# Mutating a nanobody against Pcc1

The target is the transcription factor Pcc1 from Galdieria.

Target sequence: MESESSTWPCYEEHWVPFASPDLALVALKSIQADPELRPNQVKRILSVQDNSLHVQLYAKDERALRMALQSLQQMIYVVQTAITWFSTDYWKTAA

Starting nanobody, numbered sequentially along the chain: QVQLQESGGGLVQAGGSLRLSCAASGSLSRYYFMGWYRQAPGKQREFVAISHDGRTKYAGSVKGRFTISRDNAKNTVYLQMNSLEPEDTAVYYCNVQQGFDNYWGQGTQVTVSA

Predicted structure:
Amino acid sequence: MESESSTWPCYEEHWVPFASPDLALVALKSIQADPELRPNQVKRILSVQDNSLHVQLYAKDERALRMALQSLQQMIYVVQTAITWFSTDYWKTAA
Amino acid sequence: QVQLQESGGGLVQAGGSLRLSCAASGSLSRYYFMGWYRQAPGKQREFVAISHDGRTKYAGSVKGRFTISRDNAKNTVYLQMNSLEPEDTAVYYCNVQQGFDNYWGQGTQVTVSA
């Protein structure tokens, strides 16, 4: 078995803040509902840390990483917009 | 590469007012979320107010007392804080974000004395 570091040489991570840990969790669940289409090229780990969605992305090469980042960027922006303006029940509890 | 500079913090008596400013370097599109967060000693950073594409939203604890506004010509976001309470004491941080693009200011201290 190869070492895990030699399997996934390309890596990026990002923190995306939300108004509360509960809203970050909504974002996590929303993105996880759209599973990774290329699991042999990209490994995507999502978690909540404090008020932030923590995104870790491992890829076989730079092209796979860049394509996955582009897709994830779009998903995150859509989720940010939806949570901010349409998740009124969450905003009430986050205050 | 966006750099944020907050100003306007200080010491104020309960019931008083302060206006925070956050100037951004470079031009920001209307799609950036611009907002204010705060962190009191011993607490996690919490949401205060956000502005996106002409809309605003506030944390329940500040609604009716705080107003966020944005001057696109100056690349600046403001937080008008009225009827301040000792519980509003915190470091206030400016944030701009869109997707993974996420920038924080250095913070400005607001202290509200009884």

The structures and binding effects described here may be plausible, but all are computed predictions, not measurements.

## Round 1

Q: What happens when the nanobody takes I50K/Q97T, in CDR2 and CDR3?

A: The modelled interaction gets stronger, and this design becomes the reference, the basis for further mutations. Binder Q97 lay against target P17 and hydrogen-bonded to its backbone, whereas the shorter T97 only grazes target Q80. K50, like I50, brushes target T84, and it also just reaches A95. These sparse contacts do not explain the gain, and neither mutation can be credited alone.

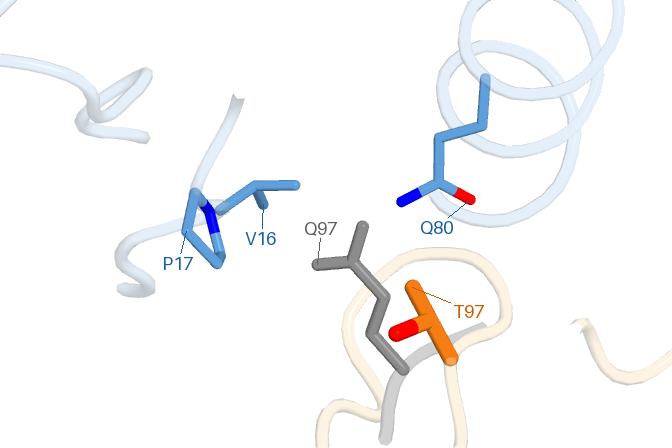
Q97T, with the old side chain in gray, the new one in orange, and target V16, P17 and Q80 in blue. The close-ups each come from a single predicted structure, whose polar contacts are dashed; the description keeps to bonds found in a majority of the models.

## Round 2

Q: What does K50Y do at the same CDR2 site?

A: It strengthens the modelled interaction and is kept. Y50 makes only light contact with target P17, T84 and W85, but the nanobody shifts. Hydrogen bonds form from binder Y31's backbone to target Y77, from framework Y37 to target F18's backbone, and from framework Q44 to target D50, while binder H52 stops resting against target Y77. The benefit probably comes from this new seating.

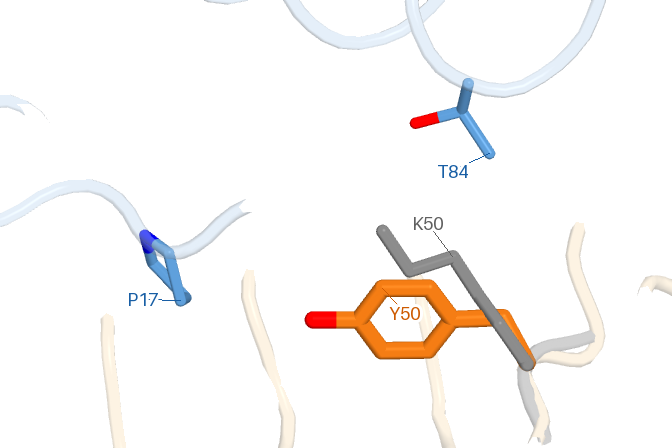
K50Y near target P17 and T84, with the old binder laid onto the new pose.

## Round 3

Q: How does CDR3 respond to T97P?

A: The modelled interaction becomes much weaker, so T97 stays. In the reference, it now leans on target P17 and hydrogen-bonds to Q80. Proline lies against Q80 without that bond, the pose moves, and binder Y31 and Y37 lose their new hydrogen bonds. Proline has no hydroxyl and constrains the backbone, and either could be responsible.

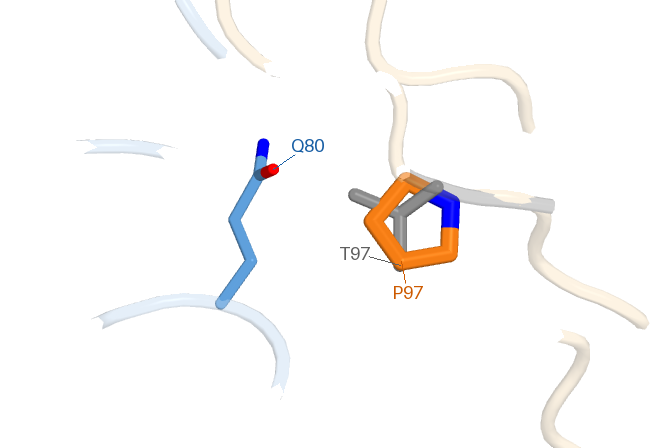
T97P beside target Q80, with the old binder laid onto the new pose.

## Round 4

Q: What follows from Y58F/F100L, in CDR2 and CDR3?

A: A stronger modelled interaction, and both mutations enter the reference. Binder F100 spread across target H14, V16, V55, L69, L72, Q73 and I76. The smaller L100 retains H14, Q73 and I76, keeps its backbone hydrogen bond to Q73 and adds one to H14. Binder F58 skims target W91, where Y58 had no stable contact. Leucine may let the backbone settle more favorably, although the two effects are not separated.

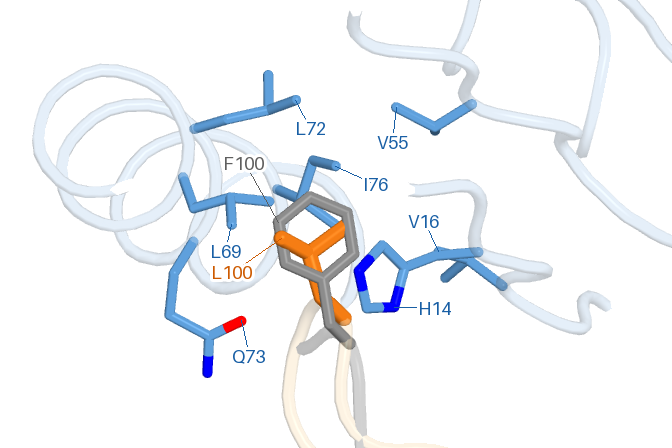
F100L among target H14, V16, V55, L69, L72, Q73 and I76.

## Round 5

Q: Suppose tyrosine returns to CDR2 while CDR3 takes an acid. What does F58Y/T97E give?

A: The modelled interaction weakens sharply, and the pair is dropped. E97 still hydrogen-bonds to target Q80, but binder Y37, R45 and L100 lose their bonds to target F18, N51 and H14, respectively. The longer, charged glutamate may disturb the fit, though the restored tyrosine could contribute.

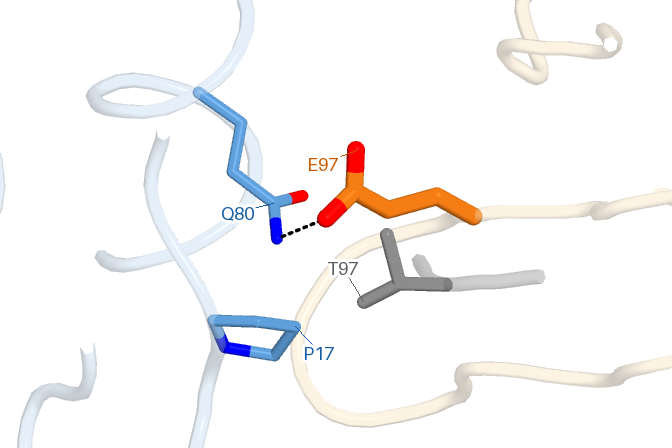
T97E with target P17 and Q80.

## Round 6

Q: In CDR1, what is the effect of Y31I?

A: This mutation makes the modelled interaction far weaker, so Y31 remains. Its backbone hydrogen bond to target Y77 gives way to packing by isoleucine. Binder F33 and H52 also settle against Y77, while binder T97 loses its bond to target Q80. Extra packing here apparently cannot replace well-placed hydrogen bonds.

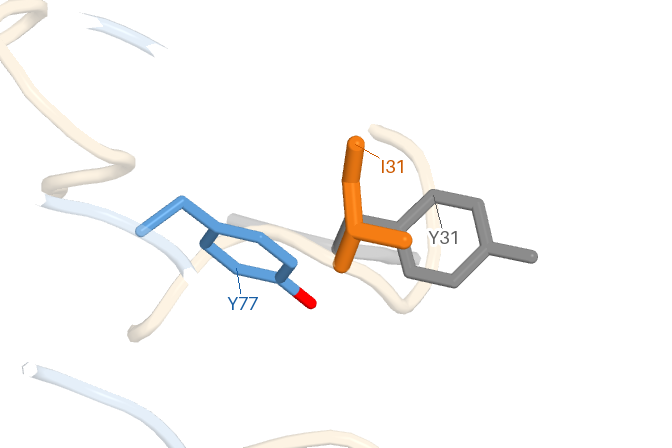
Y31I beside target Y77.

## Round 7

Q: What if F58V puts a small, branched side chain in CDR2?

A: The modelled interaction is essentially unchanged, and the reference keeps F58. Valine gives up the glancing contact with target W91, while neighboring binder K57 comes to lie against that tryptophan. The phenylalanine ring seems to contribute little.

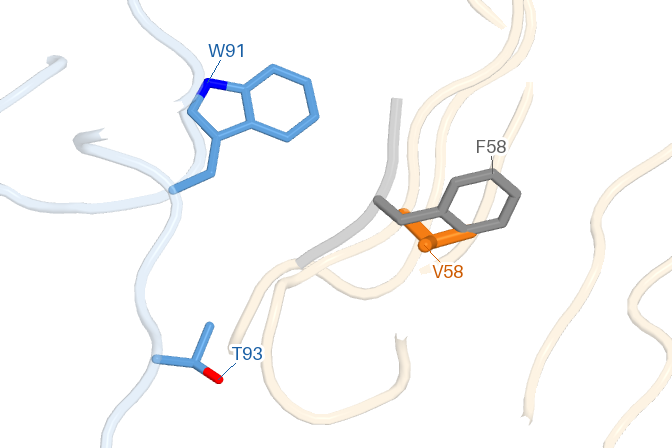
F58V near target W91 and T93.

## Round 8

Q: Y31V/F33W shrinks one CDR1 residue and enlarges another. With what result?

A: A much weaker modelled interaction, and neither is retained. Binder F33 covered Q80, T81 and T84 on a target helix, but W33 holds only Q80, and V31 scarcely reaches target Y77. Hydrogen bonds from binder H52 to target Y77 and binder T97 to target Q80 also disappear. Tryptophan may be too bulky, but losing Y31 could be enough by itself.

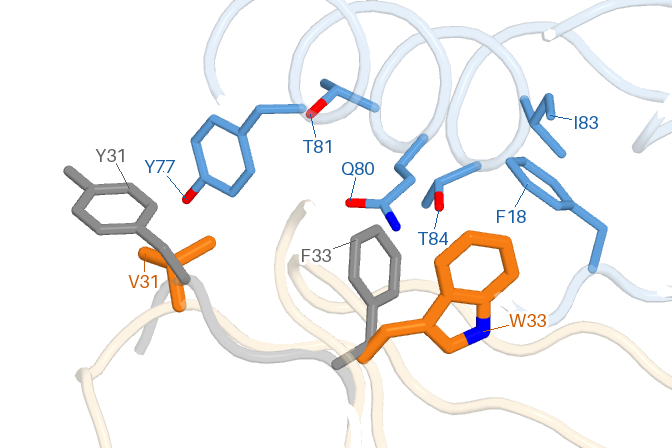
Y31V/F33W with target F18, Y77, Q80, T81, I83 and T84.

## Round 9

Q: How does Y31F/N102Y, spanning CDR1 and CDR3, compare with the reference?

A: Its modelled interaction is weaker, and it is set aside. Y102 preserves the hydrogen bond to target W15's backbone and extends its packing along the strand from H14 to P17. However, F31 has no lasting contact, binder F33 leaves target T81 and T84, and binder H52 loses its bond to target Y77. Gains on the strand seem not to offset losses on the helix.

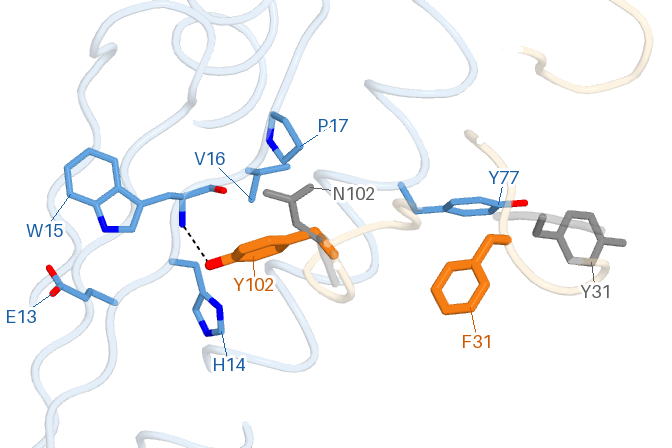
Y31F/N102Y with target E13 through P17 and Y77.

## Round 10

Q: What comes of exchanging an amide for an acid in CDR3 with N102D?

A: The modelled interaction gets far weaker, leaving N102 in place. Asparagine bonded to target W15's backbone and rested on P17, whereas aspartate forms a salt bridge with target K92. The nanobody moves, and its Y31, Y37 and R45 lose hydrogen bonds. Aspartate lacks the amide's hydrogen-bond donor, and its charge may draw the binder into a poorer position.

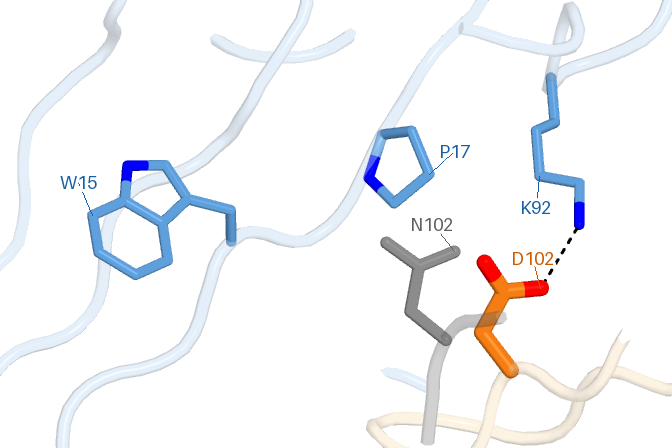
N102D with target W15, P17 and K92.

## Round 11

Q: What happens when G99T adds a side chain in CDR3?

A: It greatly weakens the modelled interaction and is discarded. G99 hydrogen-bonded through its backbone to target Q80. The mutant cannot be placed reliably, so its contacts offer no explanation. The loop may need glycine's small size or unusual backbone freedom.

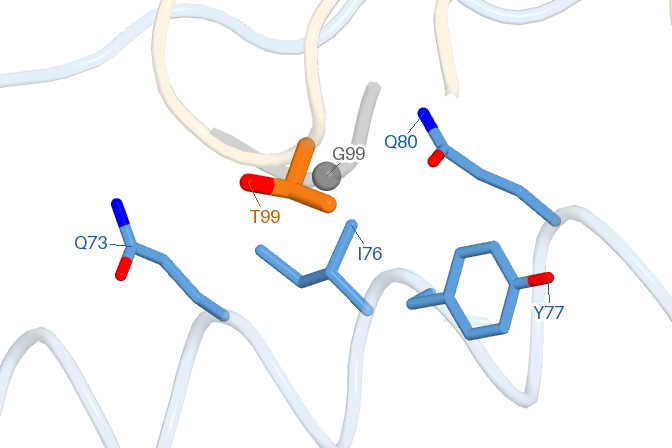
G99T with target Q73, I76, Y77 and Q80.

## Round 12

Q: Y31S/F33L removes two aromatic rings from CDR1. How does the design fare?

A: The modelled interaction comes out weaker, so both rings stay. S31 only brushes target Y77, without the backbone bond. L33 grazes target Q80 and misses T81 and T84, although binder Y50 now meets T84. The smaller side chains probably cover this helix less well.

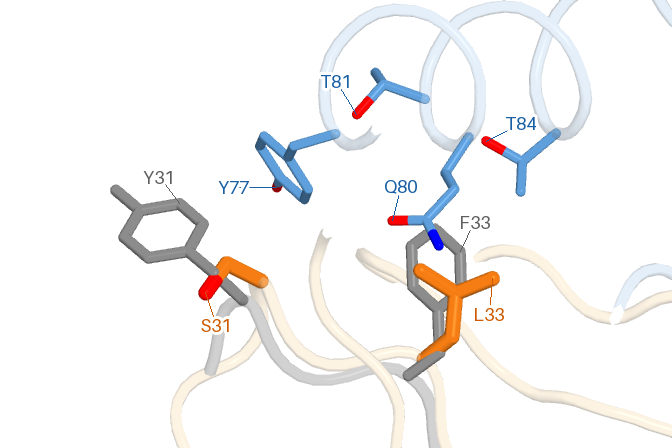
Y31S/F33L with target Y77, Q80, T81 and T84.

## Round 13

Q: And if the same CDR1 leucine has a CDR3 partner, in F33L/N95L?

A: The modelled interaction is much weaker than that of the reference, which stands. L95 sits against target P17, which N95 hardly reached, but L33 has no consistent contact. The pose changes, and binder Y31, R45 and H52 lose hydrogen bonds. This fits a role for F33's ring without isolating it.

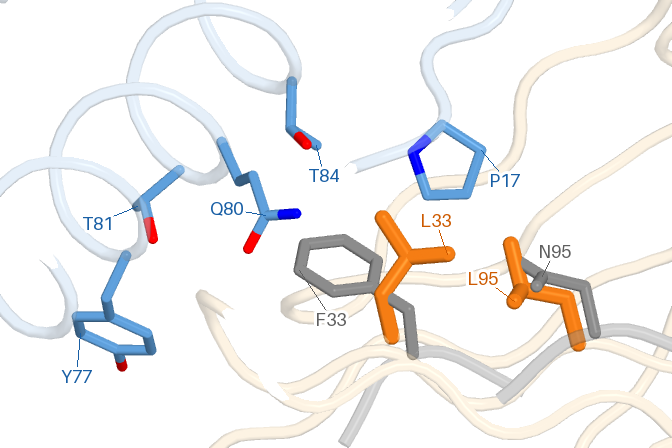
F33L/N95L with target P17, Y77, Q80, T81 and T84.

## Round 14

Q: What does Y31R/T97I do across CDR1 and CDR3?

A: It leaves the modelled interaction far weaker and is not carried forward. Binder Y31 and T97 hydrogen-bonded to target Y77 and Q80, respectively, and no trustworthy arrangement emerges for their replacements. Isoleucine lacks threonine's hydroxyl and arginine adds a charge, but either explanation is conjecture.

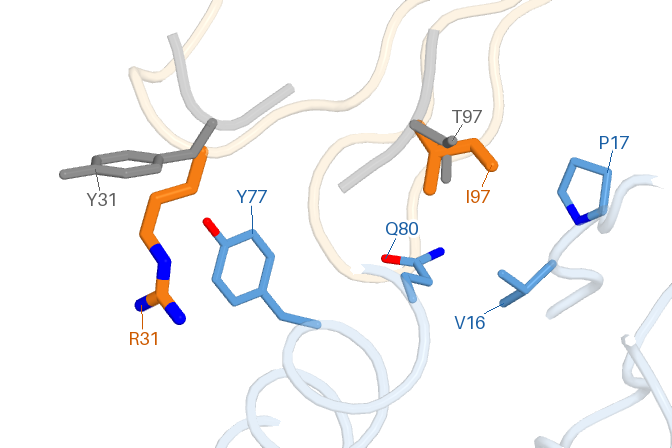
Y31R/T97I with target V16, P17, Y77 and Q80.

## Round 15

Q: Back in CDR2, what is the effect of F58L?

A: The modelled interaction holds about steady, and the reference is unchanged. Leucine lightly touches target Y90 and W91, much as phenylalanine did W91. Together with F58V, this suggests a peripheral position that accepts hydrophobic side chains of different sizes.

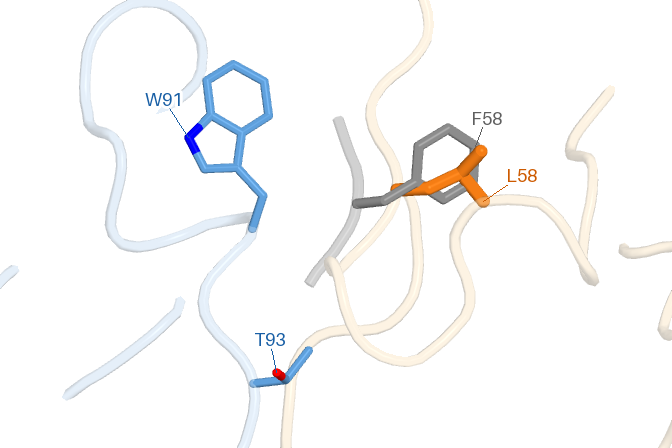
F58L near target W91 and T93.

## Round 16

Q: What results when Q98W/G99M enlarges adjacent CDR3 residues?

A: The modelled interaction weakens greatly, and neither mutation is kept. W98 still lies against target Y77 but loses Q98's backbone bond to target Q73. M99 keeps the backbone bond to target Q80 and also meets Y77, while binder Y31 and H52 lose their bonds to that tyrosine. Crowding around Y77 is a plausible cause.

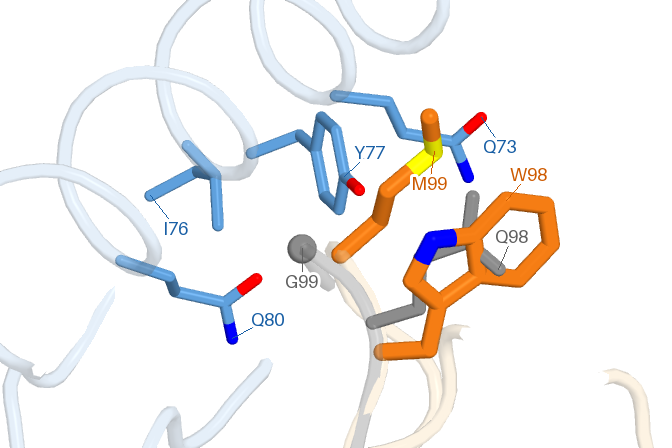
Q98W/G99M with target Q73, I76, Y77 and Q80.

## What Pcc1 wants from a binder

The best design is the reference from round 4, carrying I50Y/Y58F/Q97T/F100L relative to the start. Its modelled interaction is far stronger than the starting nanobody's, and its interface is predicted with confidence.

Final sequence: QVQLQESGGGLVQAGGSLRLSCAASGSLSRYYFMGWYRQAPGKQREFVAYSHDGRTKFAGSVKGRFTISRDNAKNTVYLQMNSLEPEDTAVYYCNVTQGLDNYWGQGTQVTVSA

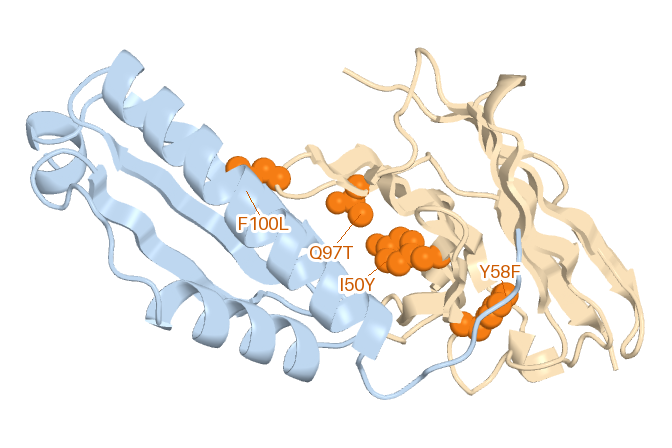
The final complex, with the target in pale blue, the binder in pale orange and side chains that differ from the start as orange spheres.

The predictions favor a binder that engages both the target helix from Q73 to W85 and the strand from H14 to P17. Against the helix, they favor aromatic Y31 and F33, a small polar T97 and glycine at 99, although the evidence for F33 comes only from paired mutations. Binder H52, K57 and Q98 add hydrogen bonds, and R55 rests on target W85.

Binder L100 links helix and strand with a medium-sized hydrophobic side chain and backbone hydrogen bonds. Along the strand, a neutral amide at binder 102 is preferred, with framework Y37, R45, F47 and W104 contacting the strand's end and nearby target loops. Tyrosine at binder 50 appears to help set the pose, while position 58 accepts phenylalanine, leucine or valine.

The predictions disfavor replacing binder Y31, proline at 97, an acid at 102 and probably at 97, and added bulk at 98 and 99. Above all, they favor preserving the hydrogen bonds to target Y77, Q80 and the backbone of W15 and F18 over trading them for extra packing or a salt bridge.